Researcher: The target is a carbon storage regulator from Thalassoglobus: MEEAHISEPPFVFSMLILTRVVGQSMLIEDVHLRLEYADDRSIIFSLEKLSGGRETKVRIQRHQIVDVCYNVKLQLISVEGQSAKLGLEHPPSVSIQRFEDESPQN

The starting design is an antibody Fv: VH: QVQLVQSGAEVKETGESLNISCKVSGNSFNERSVSWVRQMPGNGLEWMGRINLLLGYTNYRPSFQGHVTISADKSTSTAYLQWRSLKASDTAMYYCARSQGTPVGNVIQFPVVAIWGQGTMVTVSS VL: EIVMTQSPLTLPVTPGAPASISCRSSQSLYNDFGYYDLDWYLQKPGQSPQLLIYLASNRFSGVPDRFSGSGSGTDFTLKISRVEAEDVGVYYCMQDSKYHDFGQGTRLEIK

Modelled complex:
């Protein structure tokens, strides 16, 4: 059914800046994203649905942007030691939450 | 060289508990997910669940949730499959298997059951 | 649950002849990275299963190039260009998207 009266707003993305230490995670809807590795040039993160399934690991360099899921784009902004500053551009309808119950490695 | 070495065959009675093990040697940080797969006599393969050896997260096939427990000791890279009370229908070959990183395009994909242990035969008599 | 249906269930083959095994899933296996979450395994008599093909078409390390995989969506095929005696066993497809359902298996036999 076409709603003739509906004026759609411009397509809008939200921006989230999130810092994760190696071993920490976030949840993008049902996708678990974990920071696996960091050095001064790059990170590796893993993606895995909560119901299980194939794990995927992605290496990205500083400032590189990659599509991860649900039209979410992830950018590595910077790395300090084992801490990575991440930029996430996402549709407003896509939930992104910290997952704080993991213990970082020493 | 990555190896998965499982504990030996078991002959048990209905109602007994059991814990079988799977030691992963040569493991790298990025390849630490271990699954358990059941093969009933004369039948095909059935994935039961898995555990991430580093973080301890588990995922179960719903039909096995609550029937078995998958656990691990990350200091020894050993995964376990445990029953509190065995049934005759638990008679089967049990495999552990781990994921392995495989490059595809610009990512690394991890087939969940890439490298397999030798199997543990469990026989449960009534 | 994703139902994985293989055909044929038994495949007698003359040595040196090609073989083809079909696998159909009850829903698409397309993943967020543009690949199909479909893997193929061989279980030789008395042995553990071994991975042959991952993501529908990629040979795992050490797998001979006579094995190839293809397909998309819900329909997938494993081909062996020239069957050898060591290829005898049961072939399984497996979806690696959700709960990792295996097909029922295809037993390859030398006739």
């Amino acid at each position: 059914m076409e709603e003739a009266h509906i004026s759609e707003p411009p397509f809008v993305f939200s921006m989230l800046i999130l810092t994760r230490v190696v071993g920490q995670s976030m949840l993008i809807e049902d996708v678990h994203l974990r920071l696996e590795y960091a050095d001064d040039r790059s990170i590796i993160f893993s993606l895995e649905k909560l119901s299980g399934g194939r794990e995927t690991k992605v290496r990205i360099q500083r400032h590189q942007i990659v599509d991860v899921c649900y039209n979410v784009k992830l950018q590595l902004i910077s790395v300090e030691g084992q801490s990575a500053k991440l930029g996430l551009e996402h549709p407003p309808s896509v939930s992104i939450q910290r997952f704080e119950d993991e213990s970082p490695q020493n | 060289q990555v190896q998965l070495v499982q504990s030996g065959a078991e002959v048990k009675e209905t109602g007994e508990s059991l814990n079988i093990s799977c030691k992963v040697s040569g493991n790298s940080f990025n390849e630490r997910s271990v699954s358990w797969v059941r093969q009933m006599p004369g039948n095909g393969l059935e994935w039961m669940g898995r555990i991430n050896l580093l973080l301890g997260y588990t995922n179960y096939r719903p039909s096995f949730q609550g029937h078995v427990t998958i656990s691990a000791d990350k200091s020894t890279s050993t995964a376990y499959l445990q029953w509190r009370s065995l049934k005759a229908s638990d008679t089967a070959m049990y495999y552990c298997a781990r994921s392995q990183g495989t490059p595809v395009g610009n990512v690394i994909q991890f087939p969940v059951v890439a490298i397999w242990g030798q199997g543990t035969m469990v026989t449960v008599s009534s | 649950e994703i139902v994985m249906t293989q055909s044929p269930l038994t495949l007698p083959v003359t040595p040196g002849a090609p073989a083809s095994i079909s696998c159909r899933s009850s829903q698409s296996l397309y993943n967020d990275f543009g690949y199909y979450d479909l893997d193929w395994y061989l279980q030789k008599p008395g042995q553990s299963p071994q991975l042959l093909i991952y993501l529908a078409s990629n040979r795992f390390s050490g797998v001979p190039d006579r094995f190839s995989g293809s397909g998309s969506g819900t329909d997938f095929t494993l081909k062996i260009s020239r069957v050898e005696a060591e290829d005898v066993g049961v072939y399984y497809c497996m979806q690696d998207s959700k709960y990792h359902d295996f097909g029922q298996g295809t037993r390859l036999e030398i006739k």

Numbering runs sequentially along the heavy chain (HC), light chain (LC) and target. How does the design sit?

Modeller: CDR-H3 lies along target residues R54 to V58, while CDR-H2 meets target H32, R34 and E48. LC D37, D39 and D96 form salt bridges with target R54. These structures are computed rather than measured, as is every verdict on whether a swap helps, hurts or preserves binding.

Researcher: Take HC V107H with LC D37W/H100T. V107 rests on target T56 and V58, D37 pairs with R54, and H100 hydrogen-bonds to the G53 backbone.

Modeller: This mutant is predicted to destabilize the complex severely and is dropped. No reliable pose emerges, so the cause is unclear, though tryptophan cannot replace the aspartate's charge.

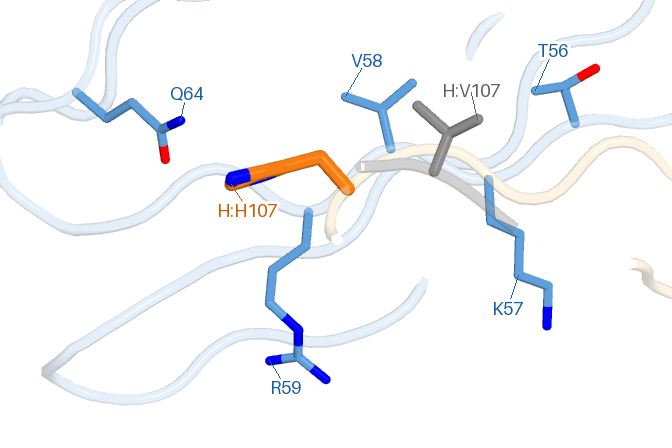
HC V107H near target T56 to R59 and Q64, with the old side chain gray, the new one orange and target residues blue. Dashes in these pictures mark polar contacts in a single prediction; only those that persist from model to model count as bonds in the text.

Researcher: What about HC P111Q with LC Y99G? The proline grazes target R54, and the tyrosine leans on S51.

Modeller: The modelled interaction gets stronger, making this the current lead. Q111 makes backbone hydrogen bonds with target R54 and E55, while G99 skims G52 and G53. CDR-H3 rearranges, with HC Q109 replacing I108 as the backbone partner of target K57. Removing proline frees a backbone NH, which may favor strand pairing, but neither swap is isolated.

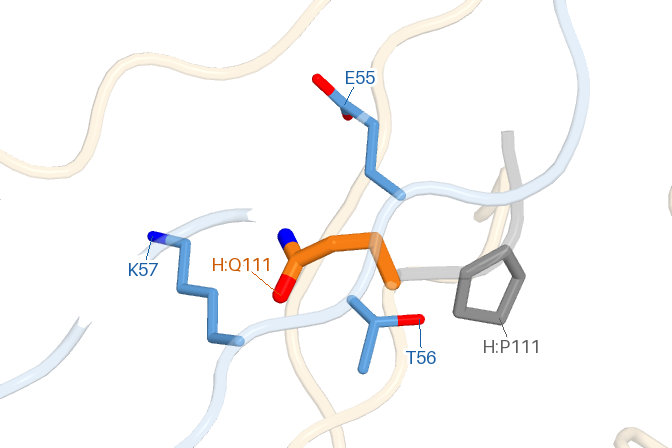
HC P111Q beside target E55, T56 and K57, with the old binder overlaid on the new pose.

Researcher: And HC L54I/F110M with LC F33Y? L54 now has no steady contact, F110 touches target R54, and F33 touches T56.

Modeller: It performs about the same in silico, so the current lead stays. I54 reaches target R34, M110 adds T56, and Y33 hydrogen-bonds to the V68 backbone. These extra contacts bring no net predicted gain.

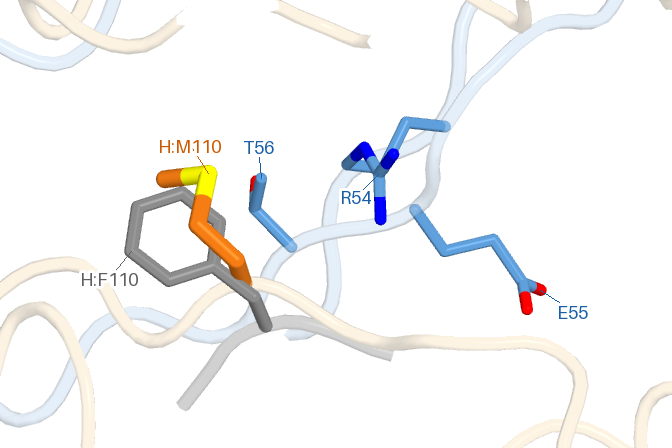
HC F110M beside target R54, E55 and T56.

Researcher: HC V107 now pairs with target R59, backbone to backbone. What does V107G do?

Modeller: It is predicted to stabilize the complex and becomes the current lead. Glycine keeps the same hydrogen bond, so the contacts don't explain the gain. Perhaps it relieves crowding or lets the loop bend more easily.

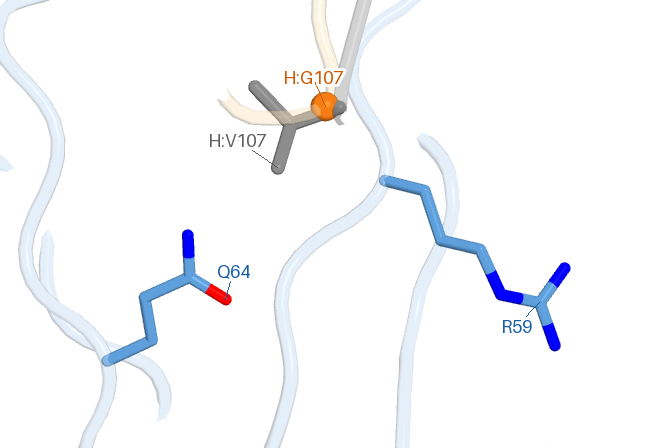
HC V107G near target R59 and Q64.

Researcher: How does LC D37M fare? The aspartate lies against target R54 in a salt bridge.

Modeller: It underperforms in silico and is set aside. Methionine still touches the arginine but cannot balance its charge, and the backbone bonds from HC Q111 to target R54 and LC G99 to target G52 disappear. The salt bridge probably steadies this whole loop.

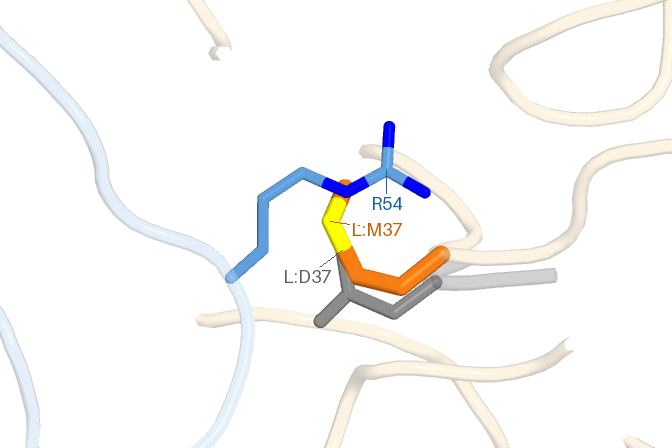
LC D37M beside target R54.

Researcher: Consider HC G107L with LC G99K. These glycines bond to the backbones of target R59 and G52, respectively.

Modeller: The modelled interaction gets much weaker, and the current lead stands. L107 keeps its bond, but K99 only brushes target S51 to G53, and the pose shifts. Added bulk may suit these spots poorly, although either swap could be responsible.

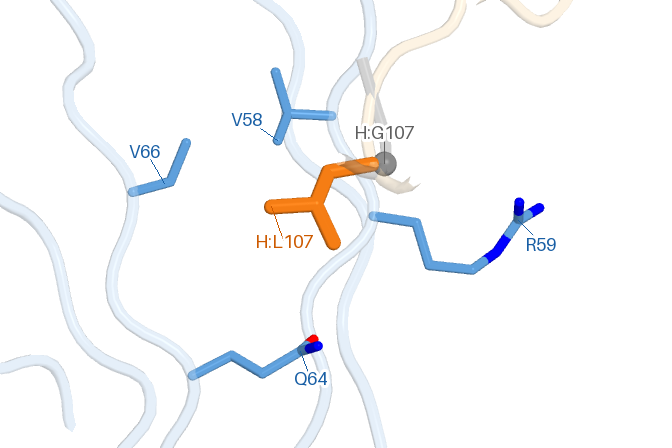
HC G107L among target V58, R59, Q64 and V66.

Researcher: What happens with HC Q111L? The glutamine bonds through its backbone to target R54 and E55 and lies against E55 and K57.

Modeller: Predicted binding is essentially unchanged, so Q111 stays. Leucine reproduces those contacts, suggesting that the glutamine's side-chain amide contributes little.

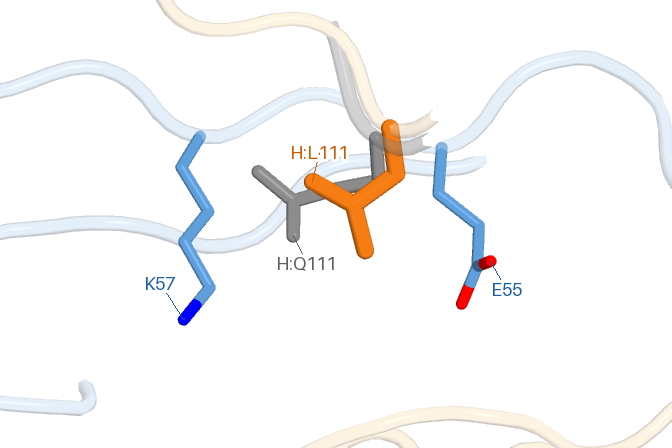
HC Q111L beside target E55 and K57.

Researcher: And HC Y57A/I108R? Y57 rests against target R34, and I108 against V58.

Modeller: The pair is predicted to destabilize the complex and is not kept. A57 hardly reaches target R34, while R108 trades a hydrophobic contact for a hydrogen bond to the D67 backbone. Lost packing at either position could explain the decline.

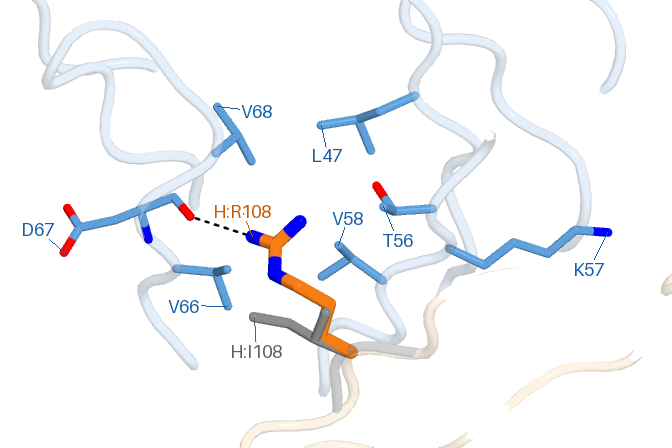
HC I108R among target L47, T56 to V58 and V66 to V68.

Researcher: Take HC N30K/R50N/I51M. N30 has a backbone bond to target K57, R50 pairs with E48 and bonds to the G53 backbone, and I51 grazes Q105.

Modeller: This mutant underperforms the current lead in silico and is discarded. None of the new residues holds a steady contact, and HC S33 loses its hydrogen bond to target E55. Removing R50's salt bridge is a plausible cause, though it is not isolated.

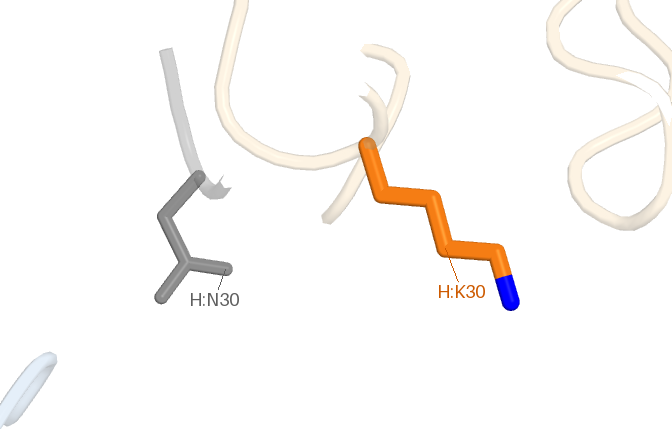
HC N30K, with the old binder overlaid on the new pose and no target residue close enough to draw.

Researcher: What of HC E31F/N52R with LC G99F? E31 has no steady partner, N52 skims target E36 and K57, and G99 bonds to the G52 backbone.

Modeller: The modelled interaction weakens sharply, so none is carried forward. F31 meets target Y37 and K57, and R52 forms salt bridges with E36, E48 and E55. However, R52 also sits near the like-charged target R34, and F99 touches S51 but loses the backbone bond. Those costs may outweigh the gains.

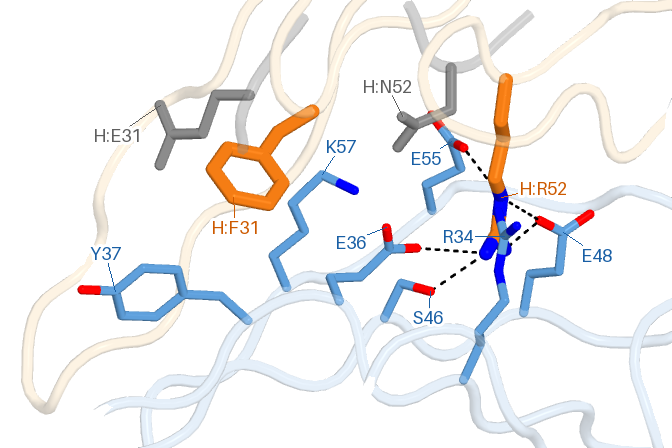
HC N52R and E31F among target R34, E36, Y37, S46, E48, E55 and K57.

Researcher: How about HC N59Y with LC L55W/H100N? N59 hydrogen-bonds to target E48, L55 touches R54, and H100 touches G53.

Modeller: It underperforms badly in silico, leaving the current lead in place. Y59 gives up the hydrogen bond and lies on target S51 and G52, while W55 and N100 scarcely reach their old partners. The pose shifts, possibly to accommodate the larger rings.

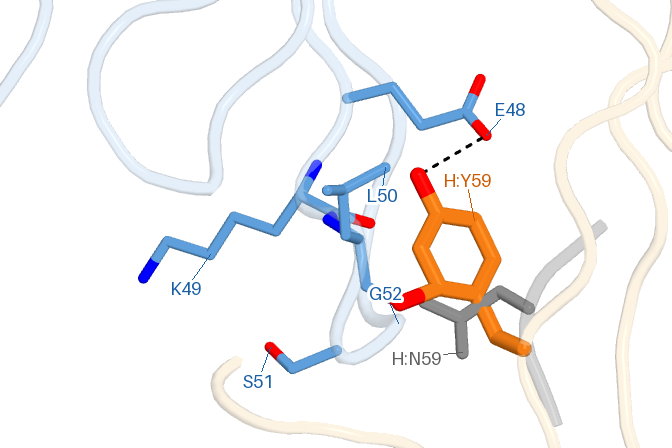
HC N59Y near target E48 to G52, with the old binder overlaid on the new pose.

Researcher: Consider HC Q111Y with LC D96A. Q111 holds target R54, E55 and K57. D96 touches G53 and has both a salt bridge and a backbone bond with R54.

Modeller: This mutant outperforms in silico and takes over as the current lead. Y111 keeps the glutamine's contacts. A96 loses the salt bridge but retains the backbone bond, and HC R50 gains a salt bridge with target E55. LC D37 and D39 may supply enough charge for target R54, but the credit cannot be divided between the swaps.

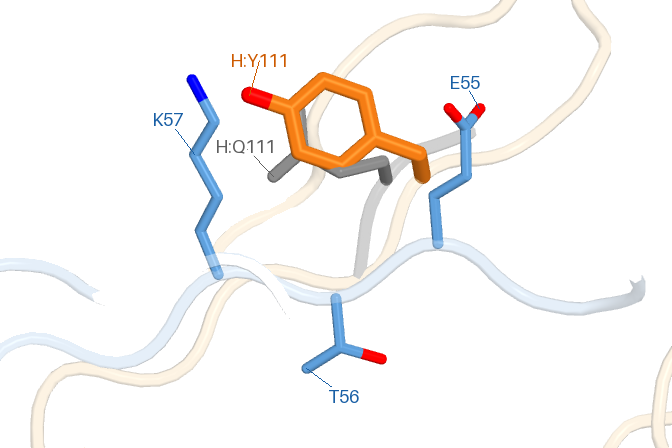
HC Q111Y beside target E55, T56 and K57.

Researcher: And HC N52K/Q109T with LC K98N? N52 has no steady contact, Q109 pairs with the target K57 backbone, and K98 grazes S51.

Modeller: Together they are predicted to stabilize the complex and become the current lead. K52 forms salt bridges with target E48 and E55, T109 keeps the backbone bond, and N98 hydrogen-bonds to S51. Lysine may suit this acidic patch by avoiding the close approach to target R34 seen with arginine, though both came with other swaps.

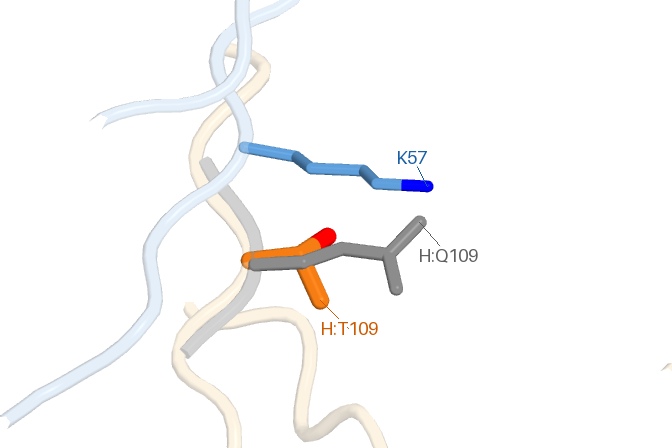
HC Q109T beside target K57.

Researcher: What does HC L55P/T109N do? L55 rests on target R34, and T109 bonds to the K57 backbone.

Modeller: The modelled interaction holds about level, so the current lead remains. P55 keeps target R34 and adds D101, while N109 keeps its bond and nestles against K57. HC R50 loses its salt bridge to target E55, perhaps offsetting those additions.

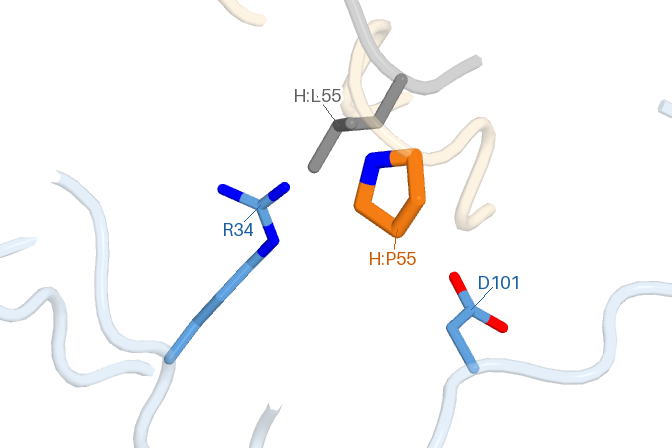
HC L55P near target R34 and D101.

Researcher: Which design comes out best overall?

Modeller: The one carrying HC N52K/V107G/Q109T/P111Y and LC D96A/K98N/Y99G. It far outperforms the start in silico, with a confidently predicted interface.

Its sequence is: VH: QVQLVQSGAEVKETGESLNISCKVSGNSFNERSVSWVRQMPGNGLEWMGRIKLLLGYTNYRPSFQGHVTISADKSTSTAYLQWRSLKASDTAMYYCARSQGTPVGNGITFYVVAIWGQGTMVTVSS VL: EIVMTQSPLTLPVTPGAPASISCRSSQSLYNDFGYYDLDWYLQKPGQSPQLLIYLASNRFSGVPDRFSGSGSGTDFTLKISRVEAEDVGVYYCMQASNGHDFGQGTRLEIK

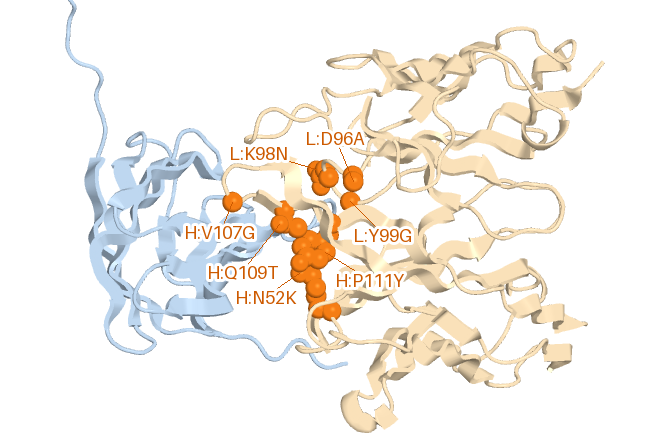
The whole final complex, with the target pale blue, the binder pale orange and side chains differing from the start as orange spheres.

Researcher: So what does this target want from a binder?

Modeller: The predictions favor backbone pairing with target E55, K57 and R59 through HC 111, 109 and 107. Glycine is preferred at 107, position 109 tolerates several polar side chains, and 111 accepts glutamine, leucine or tyrosine in place of proline.

They also favor matched charges: LC D37 and D39 for target R54, and HC R50 and K52 for target E48 and E55. LC 96 can be alanine, since its backbone still bonds. LC N98 and G99 fit the target's S51–G52 loop, while LC F33 covers target L47, V58 and V68.

Avoid removing the charge at LC 37. With less certainty, because the swaps came in groups, avoid bulk at HC 107 and LC 99, large rings at HC 59 and LC 55, losing HC R50, and placing positive charge close to target R34.